# Mutating a minibinder against a NIPSNAP domain-containing protein

The target is a NIPSNAP domain-containing protein from Chloroflexota.

Target sequence: MVDQMRTYTINKGMMESWQKLFETGIKPAHEALGIPVVAHWVNADHNQFIWVRRFADGIDVPAKEDEFRNSPGFKVVG

Starting binder: QTVSLDVQLTADGELVVEALSDDEDALAAARRLRRKLKKHRKKLRKAFQRFVRRASQPDLSQAQRDRANRRFKAILQALP

All structures and binding outcomes here are computational estimates, and none has been measured.

## S4→L/D66→Y

For S4→L/D66→Y, the prediction is weaker binding than the starting design. Binder S4 only grazes target T7 and T9, whereas leucine rests against target Y8. In the binder's third helix, tyrosine keeps D66's contacts with target W41 and N43 but loses its hydrogen bond to the target A44 backbone. The added bulk may not repay that loss. The starting design remains the current lead.

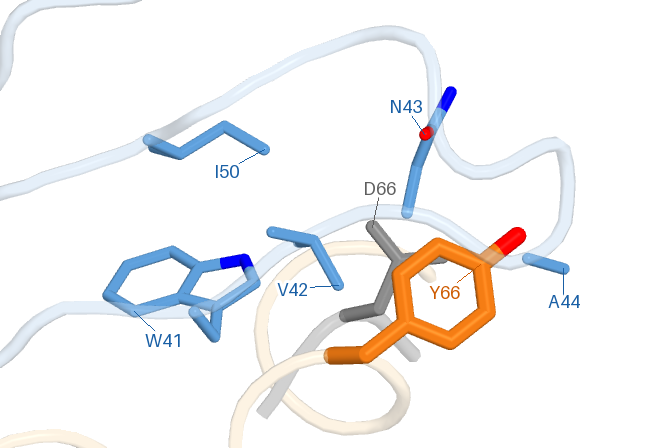
D66→Y beside target W41, N43 and A44, with the old side chain gray, the new one orange and target residues blue. Throughout, dashed lines are the polar contacts of just the one model drawn; some don't hold up in repeat predictions, and the text doesn't count them.

## D6→W/Q8→T/F48→I/D66→N

The D6→W/Q8→T/F48→I/D66→N variant is predicted to bind far worse than the current lead. In the lead's first strand, D6 forms a salt bridge with target R6 and Q8 hydrogen-bonds to target Q4, while F48 in its second helix meets target D3 and M5. Tryptophan cannot supply that salt bridge, but the variant has no reliable bound structure to show what goes missing.

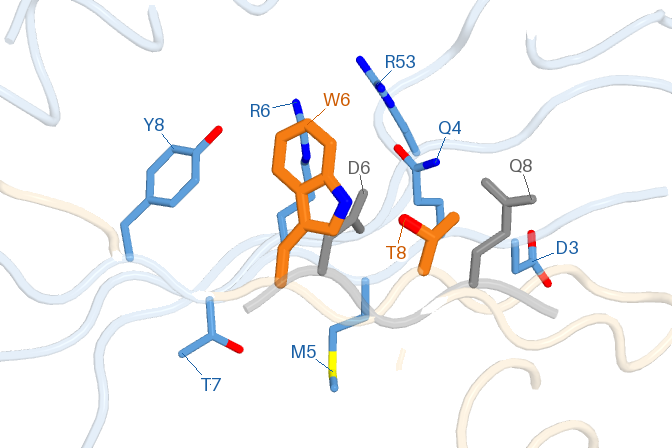
Q8→T and D6→W, superimposed on the lead's pose near target Q4 and R6.

## L9→I/K73→Q

Under L9→I/K73→Q, predicted affinity falls sharply. Binder L9 pairs its backbone with that of target D3, while binder K73 has no lasting target contact. Isoleucine branches closer to the backbone than leucine and might disturb the strand's fit, but the variant cannot be placed with confidence, so the cause stays open.

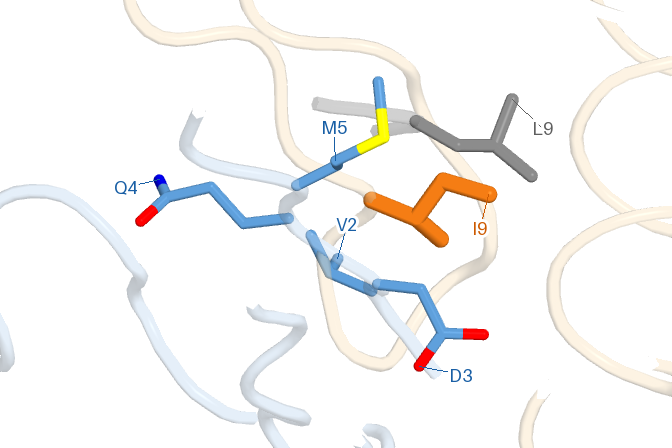
L9→I, superimposed on the lead's pose near target V2, D3 and Q4.

## A11→G/Q62→M

Here A11→G/Q62→M is examined, and predicted binding is enhanced. A11, in a binder loop, only brushes target V2, whereas glycine forms a backbone hydrogen bond with target M1, perhaps through its greater flexibility. Methionine keeps Q62's contact with target W41 but gives up a hydrogen bond to the target V42 backbone, and binder D66 loses touch with W41. Neither mutation is tested alone, and both pass into the current lead.

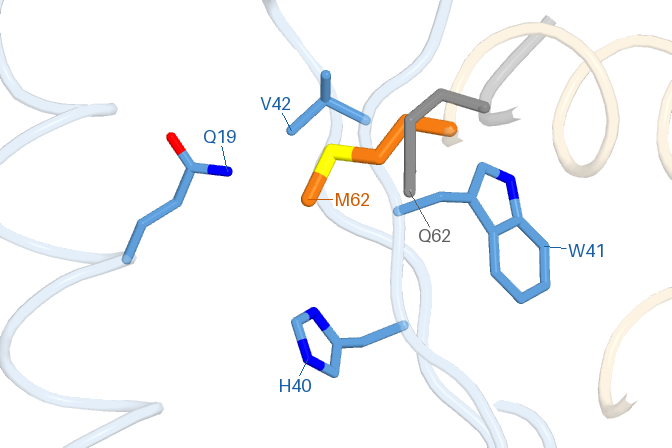
Q62→M beside target H40, W41 and V42.

## S4→D/D6→H/M62→D/N69→H

For S4→D/D6→H/M62→D/N69→H, the prediction is much stronger binding. In the current lead, S4 bonds to the target T7 backbone and touches target Y8. Aspartate lies along target T7 to T9 and hydrogen-bonds to both the backbone and side chain of T9, a good match for a carboxylate. Binder H6 trades the salt bridge with target R6 for a hydrogen bond and loses the bond to target Q4.

In the binder's third helix, D62 restores the bond to the target V42 backbone, and H69 reaches target I50 as well as W41. Binder L20 also gains target Y8. The added hydrogen bonds plausibly contribute, and all four mutations are carried forward.

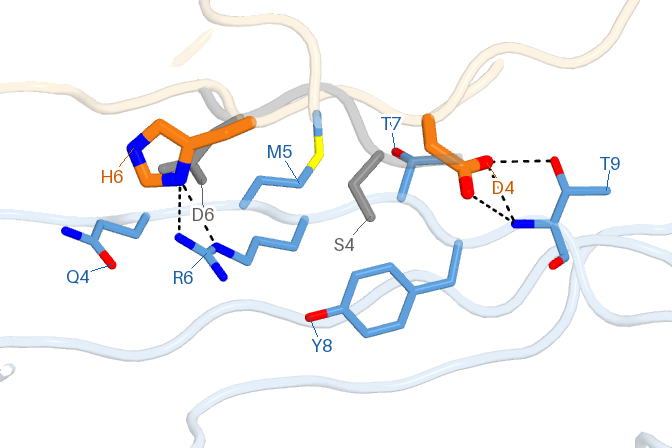
S4→D and D6→H along the target strand from Q4 to T9.

## L5→V/L20→Q/S56→M/D66→I

The L5→V/L20→Q/S56→M/D66→I variant is expected to bind far worse than the current lead. Binder V5 retains backbone pairing with target T7, and M56 extends to target R54. However, Q20 abandons leucine's contacts with target R6 and Y8, and nonpolar I66 cannot bond to the target A44 backbone. Binder D4 also loses its bond to the target T9 backbone. These losses appear to outweigh the extra packing.

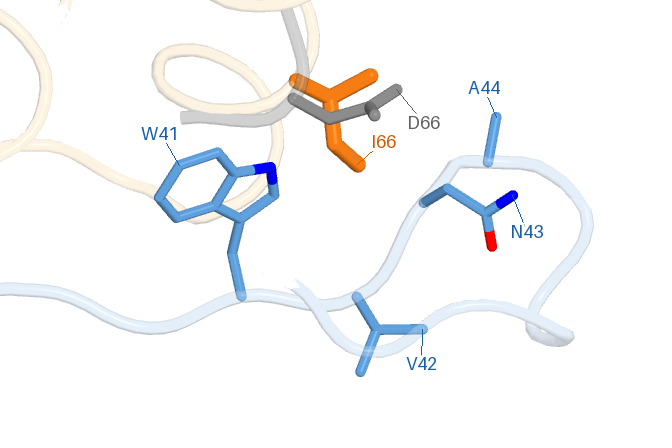
D66→I beside target V42, N43 and A44.

## H6→E/V7→F

Under H6→E/V7→F, predicted affinity moves upward. Glutamate restores the salt bridge to target R6 and the hydrogen bond to target Q4, although it lies near the like charge of target E65. Phenylalanine keeps valine's backbone pairing and side-chain contact with target M5, which binder H69 now also touches. Charge pairing and an aromatic ring against methionine could each help. This variant becomes the current lead.

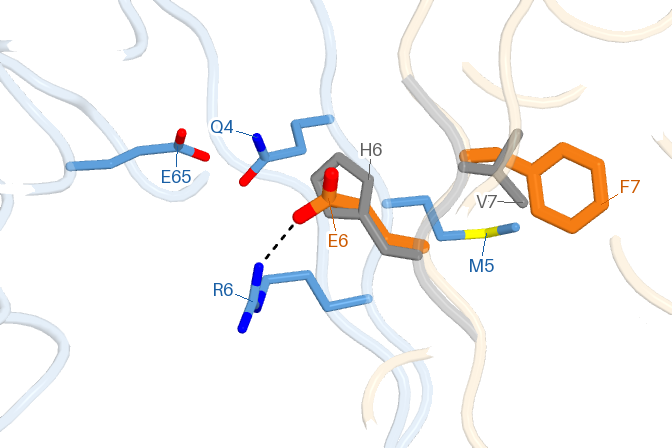
H6→E and V7→F with target Q4, M5, R6 and E65.

## F7→K/G11→Y

Here F7→K/G11→Y is examined, and predicted binding is greatly diminished. Binder position 7 now pairs with target T7 instead of M5. Position 11, only loosely near target M1 and V2 in the lead, pairs with target D3. The strand has therefore slipped in register, and binder T2 loses target T9 and Q48. A charged lysine may be unwelcome against M5, although replacing the flexible glycine could also contribute.

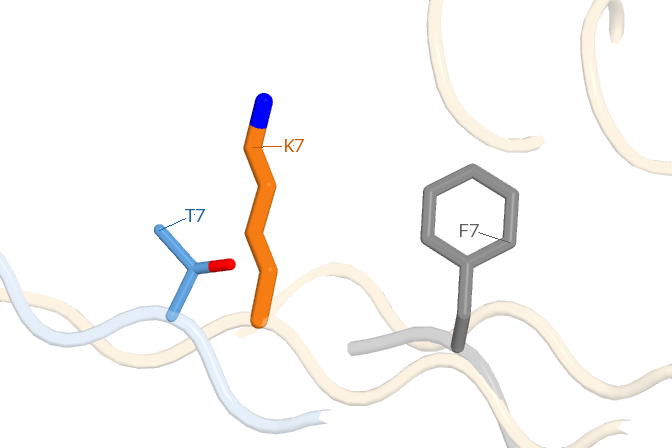
F7→K near target T7, with the earlier binder superimposed on the new pose.

## D4→E/L5→Y/Q8→R/R65→L

For D4→E/L5→Y/Q8→R/R65→L, the prediction is much weaker binding. Glutamate, one carbon longer than aspartate, still bonds to target T9 but loses the bond to its backbone and the contacts with target T7 and Y8. Binder R8 touches target Q4 without glutamine's hydrogen bond. Binder Y5 and L65 keep their predecessors' contacts with target T7 and W41, so disrupted polar contacts along the strand seem the likelier cause.

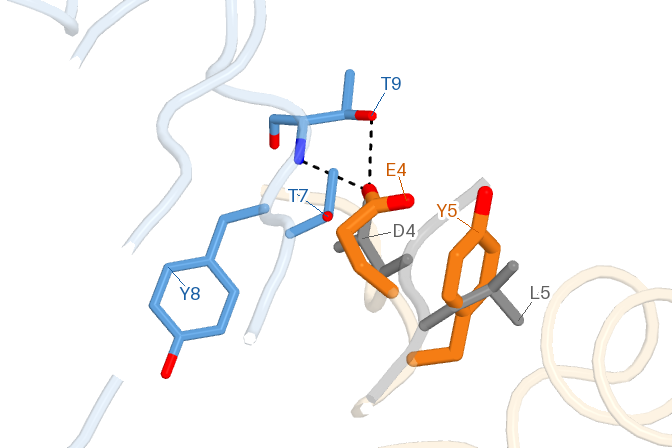
D4→E and L5→Y beside target T7, Y8 and T9.

## T2→G/F51→A

The T2→G/F51→A variant is predicted to bind about as well as the current lead, which is retained. Glycine loses threonine's contact with target Q48 but bonds to target T9 through its own backbone. In the binder's second helix, alanine gives up F51's contacts with target M5 and W41. Binder D66 gains a hydrogen bond to W41, which may partly compensate.

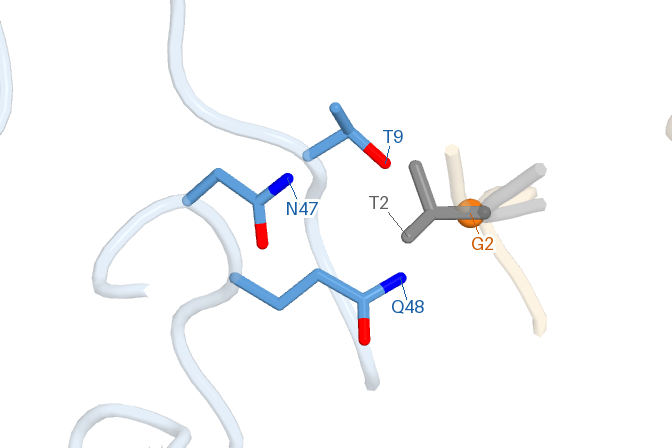
T2→G near target T9, N47 and Q48.

## T2→L/F7→H/G11→I/S56→W

Under T2→L/F7→H/G11→I/S56→W, computed affinity drops steeply. The mutations remove a hydroxyl near target T9, put a more polar ring where F7 meets target M5, and add bulk near target M1 and V38. Crowding or poorer hydrophobic contact could be responsible, but no dependable docked arrangement emerges to distinguish them.

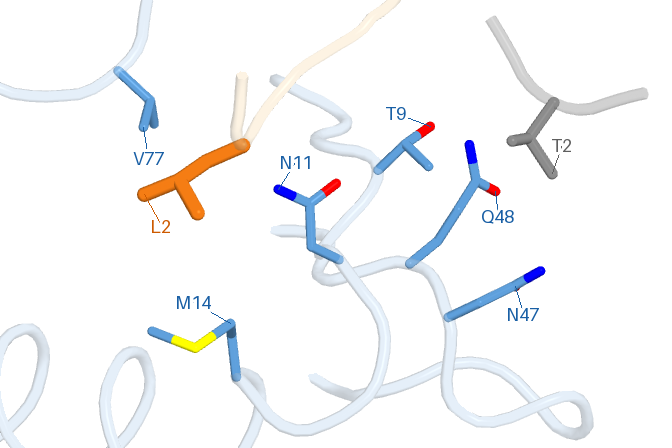
T2→L, superimposed on the lead's pose near target T9 and Q48.

## T2→G/L60→A

Here T2→G/L60→A is examined, and predicted binding is essentially unaffected. Binder G2 again bonds to target T9 through its backbone, and loop position 60 makes no persistent target contact with either side chain. Binder D62 loses its bond to the target V42 backbone while R65 gains one to that of target H40, possibly an even exchange. The current lead stands.

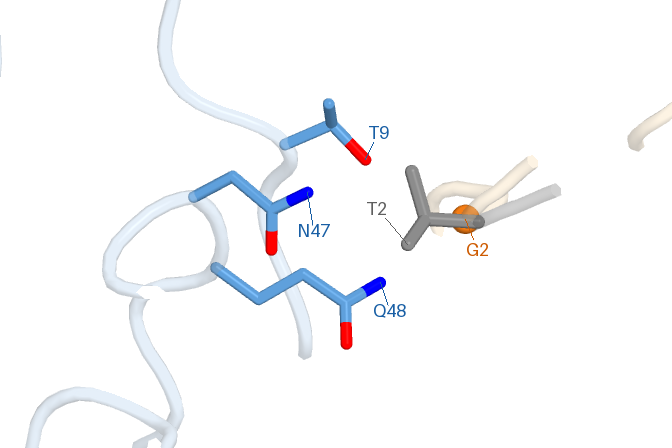
T2→G beside target T9, N47 and Q48.

## Q8→H/S56→N

For Q8→H/S56→N, the prediction is a large loss of binding. Histidine touches target Q4 but lacks glutamine's hydrogen bond to it and its contact with target V2. Binder N56 leaves target V38 and bonds to target D3, while the backbone bond between binder L9 and D3 disappears. This suggests that the end of the paired strand loosens.

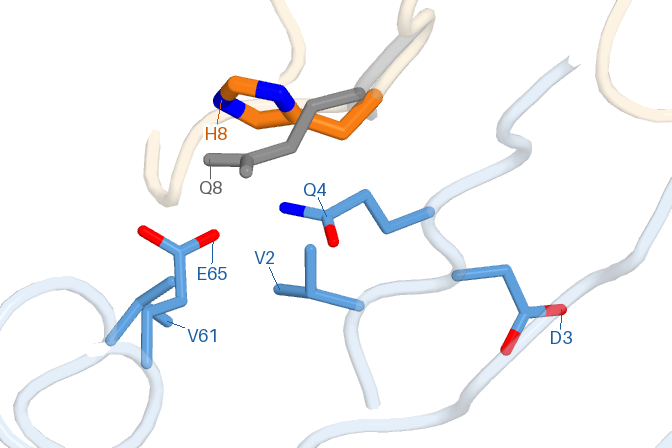
Q8→H near target V2, D3 and Q4.

## T2→G/F51→A/S56→A/D62→Q

The T2→G/F51→A/S56→A/D62→Q variant is expected to bind about the same as the current lead and is not adopted. Binder G2 only skims target T9 and Q48, and A51 again loses target M5 and W41. Binder A56 still meets target V38, and Q62 reproduces aspartate's contact with W41 and bond to the target V42 backbone. The side chains of T2 and F51 thus appear dispensable in this setting.

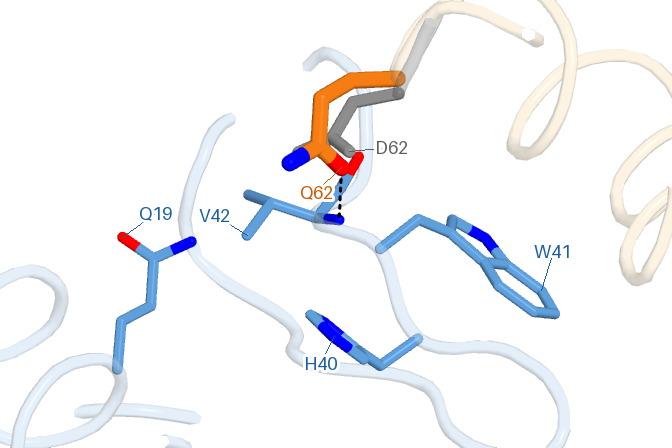
D62→Q beside target H40, W41 and V42.

## Q1→G/V16→S

Under Q1→G/V16→S, predicted affinity hardly moves. Neither the binder's first residue nor position 16 in its second strand holds a steady target contact, before or after, which fits the neutral result. Elsewhere, binder G11 regains its backbone bond with target M1 and E6 loses its bond to target Q4. The current lead is kept.

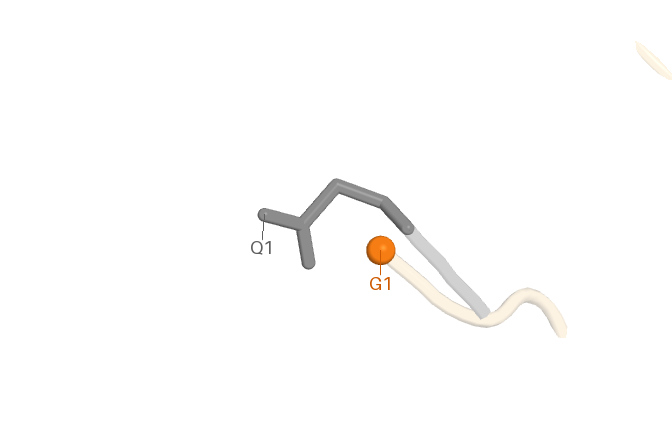
Q1→G, with no target residue close enough to be drawn.

## D4→L/F48→D/D62→E/D66→R

Here D4→L/F48→D/D62→E/D66→R is examined, and modelled binding is severely diminished. Leucine cannot make D4's side-chain hydrogen bonds with target T9, and D48 puts a charge where phenylalanine meets target M5. The other mutations lengthen the side chain that bonds to target V42 and reverse the charge beside target A44. Any of these could matter, as the variant's placement is too uncertain to interpret.

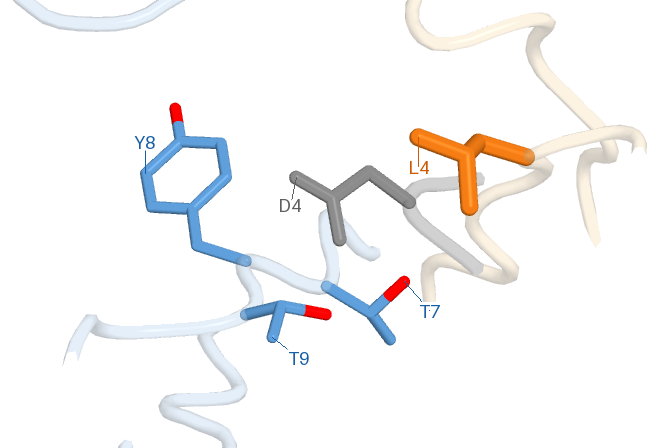
D4→L, superimposed on the lead's pose beside target T7, Y8 and T9.

## Q8→T/L9→V

For Q8→T/L9→V, the prediction is reduced binding. Threonine keeps the hydrogen bond to target Q4 but no longer reaches target V2, and valine preserves backbone pairing with target D3. Both residues generally suit strands, so their shorter reach may be the cost, although the contacts change too little to settle this.

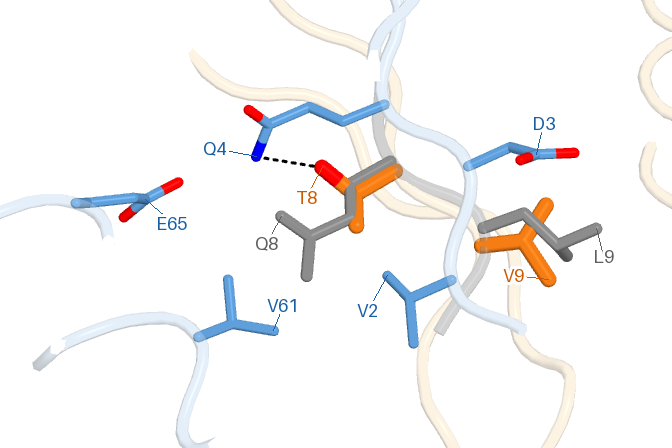
Q8→T and L9→V near target V2, D3 and Q4.

## T2→I/L9→H/F48→I/D66→E

The T2→I/L9→H/F48→I/D66→E variant is predicted to bind far worse than the current lead. Binder I2 loses the hydrogen bond to target T9, H9 loses backbone pairing with target D3, and I48 falls away from target M5. Binder E66 bonds to target W41 in place of the A44 backbone. Weakening at both ends of the paired strand probably contributes.

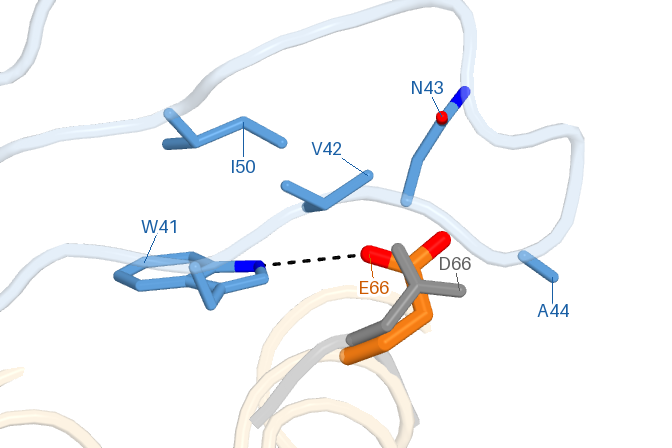
D66→E beside target W41, N43 and A44.

## The resulting design

The best design overall is the lead established by H6→E/V7→F. It differs from the start by S4→D/D6→E/V7→F/A11→G/Q62→D/N69→H and is predicted to bind far better, with a confidently modelled interface.

Final sequence: QTVDLEFQLTGDGELVVEALSDDEDALAAARRLRRKLKKHRKKLRKAFQRFVRRASQPDLSDAQRDRAHRRFKAILQALP

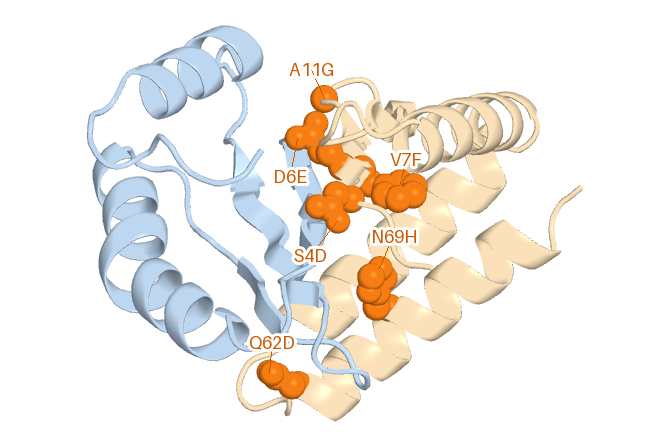
The final complex, with the target pale blue, the binder pale orange and side chains that differ from the start as orange spheres.

## What this target wants from a binder

The predictions favor a binder strand whose positions 5, 7 and 9 pair with the backbones of target T7, M5 and D3. Along this stretch, they favor aspartate at 4 for target T9, glutamate at 6 for target R6, glutamine at 8 for target Q4 and V2, leucine at 9 and glycine at 11. Binder L20 adds contact with target R6 and Y8.

The favored design surrounds target M5 with the rings of binder F7, F48 and H69, while F51 appears optional. Around target W41, it uses polar side chains to reach the target backbone: aspartate or glutamine at 62 for V42, and aspartate at 66 for A44. Binder position 56 stays small beside target V38.

The predictions argue against lysine or histidine at binder position 7, bulk at 11 or 56, and replacing D4, L5, Q8, L9, F48 or D66. Because every variant combines mutations, these preferences are inferences from the combinations tried.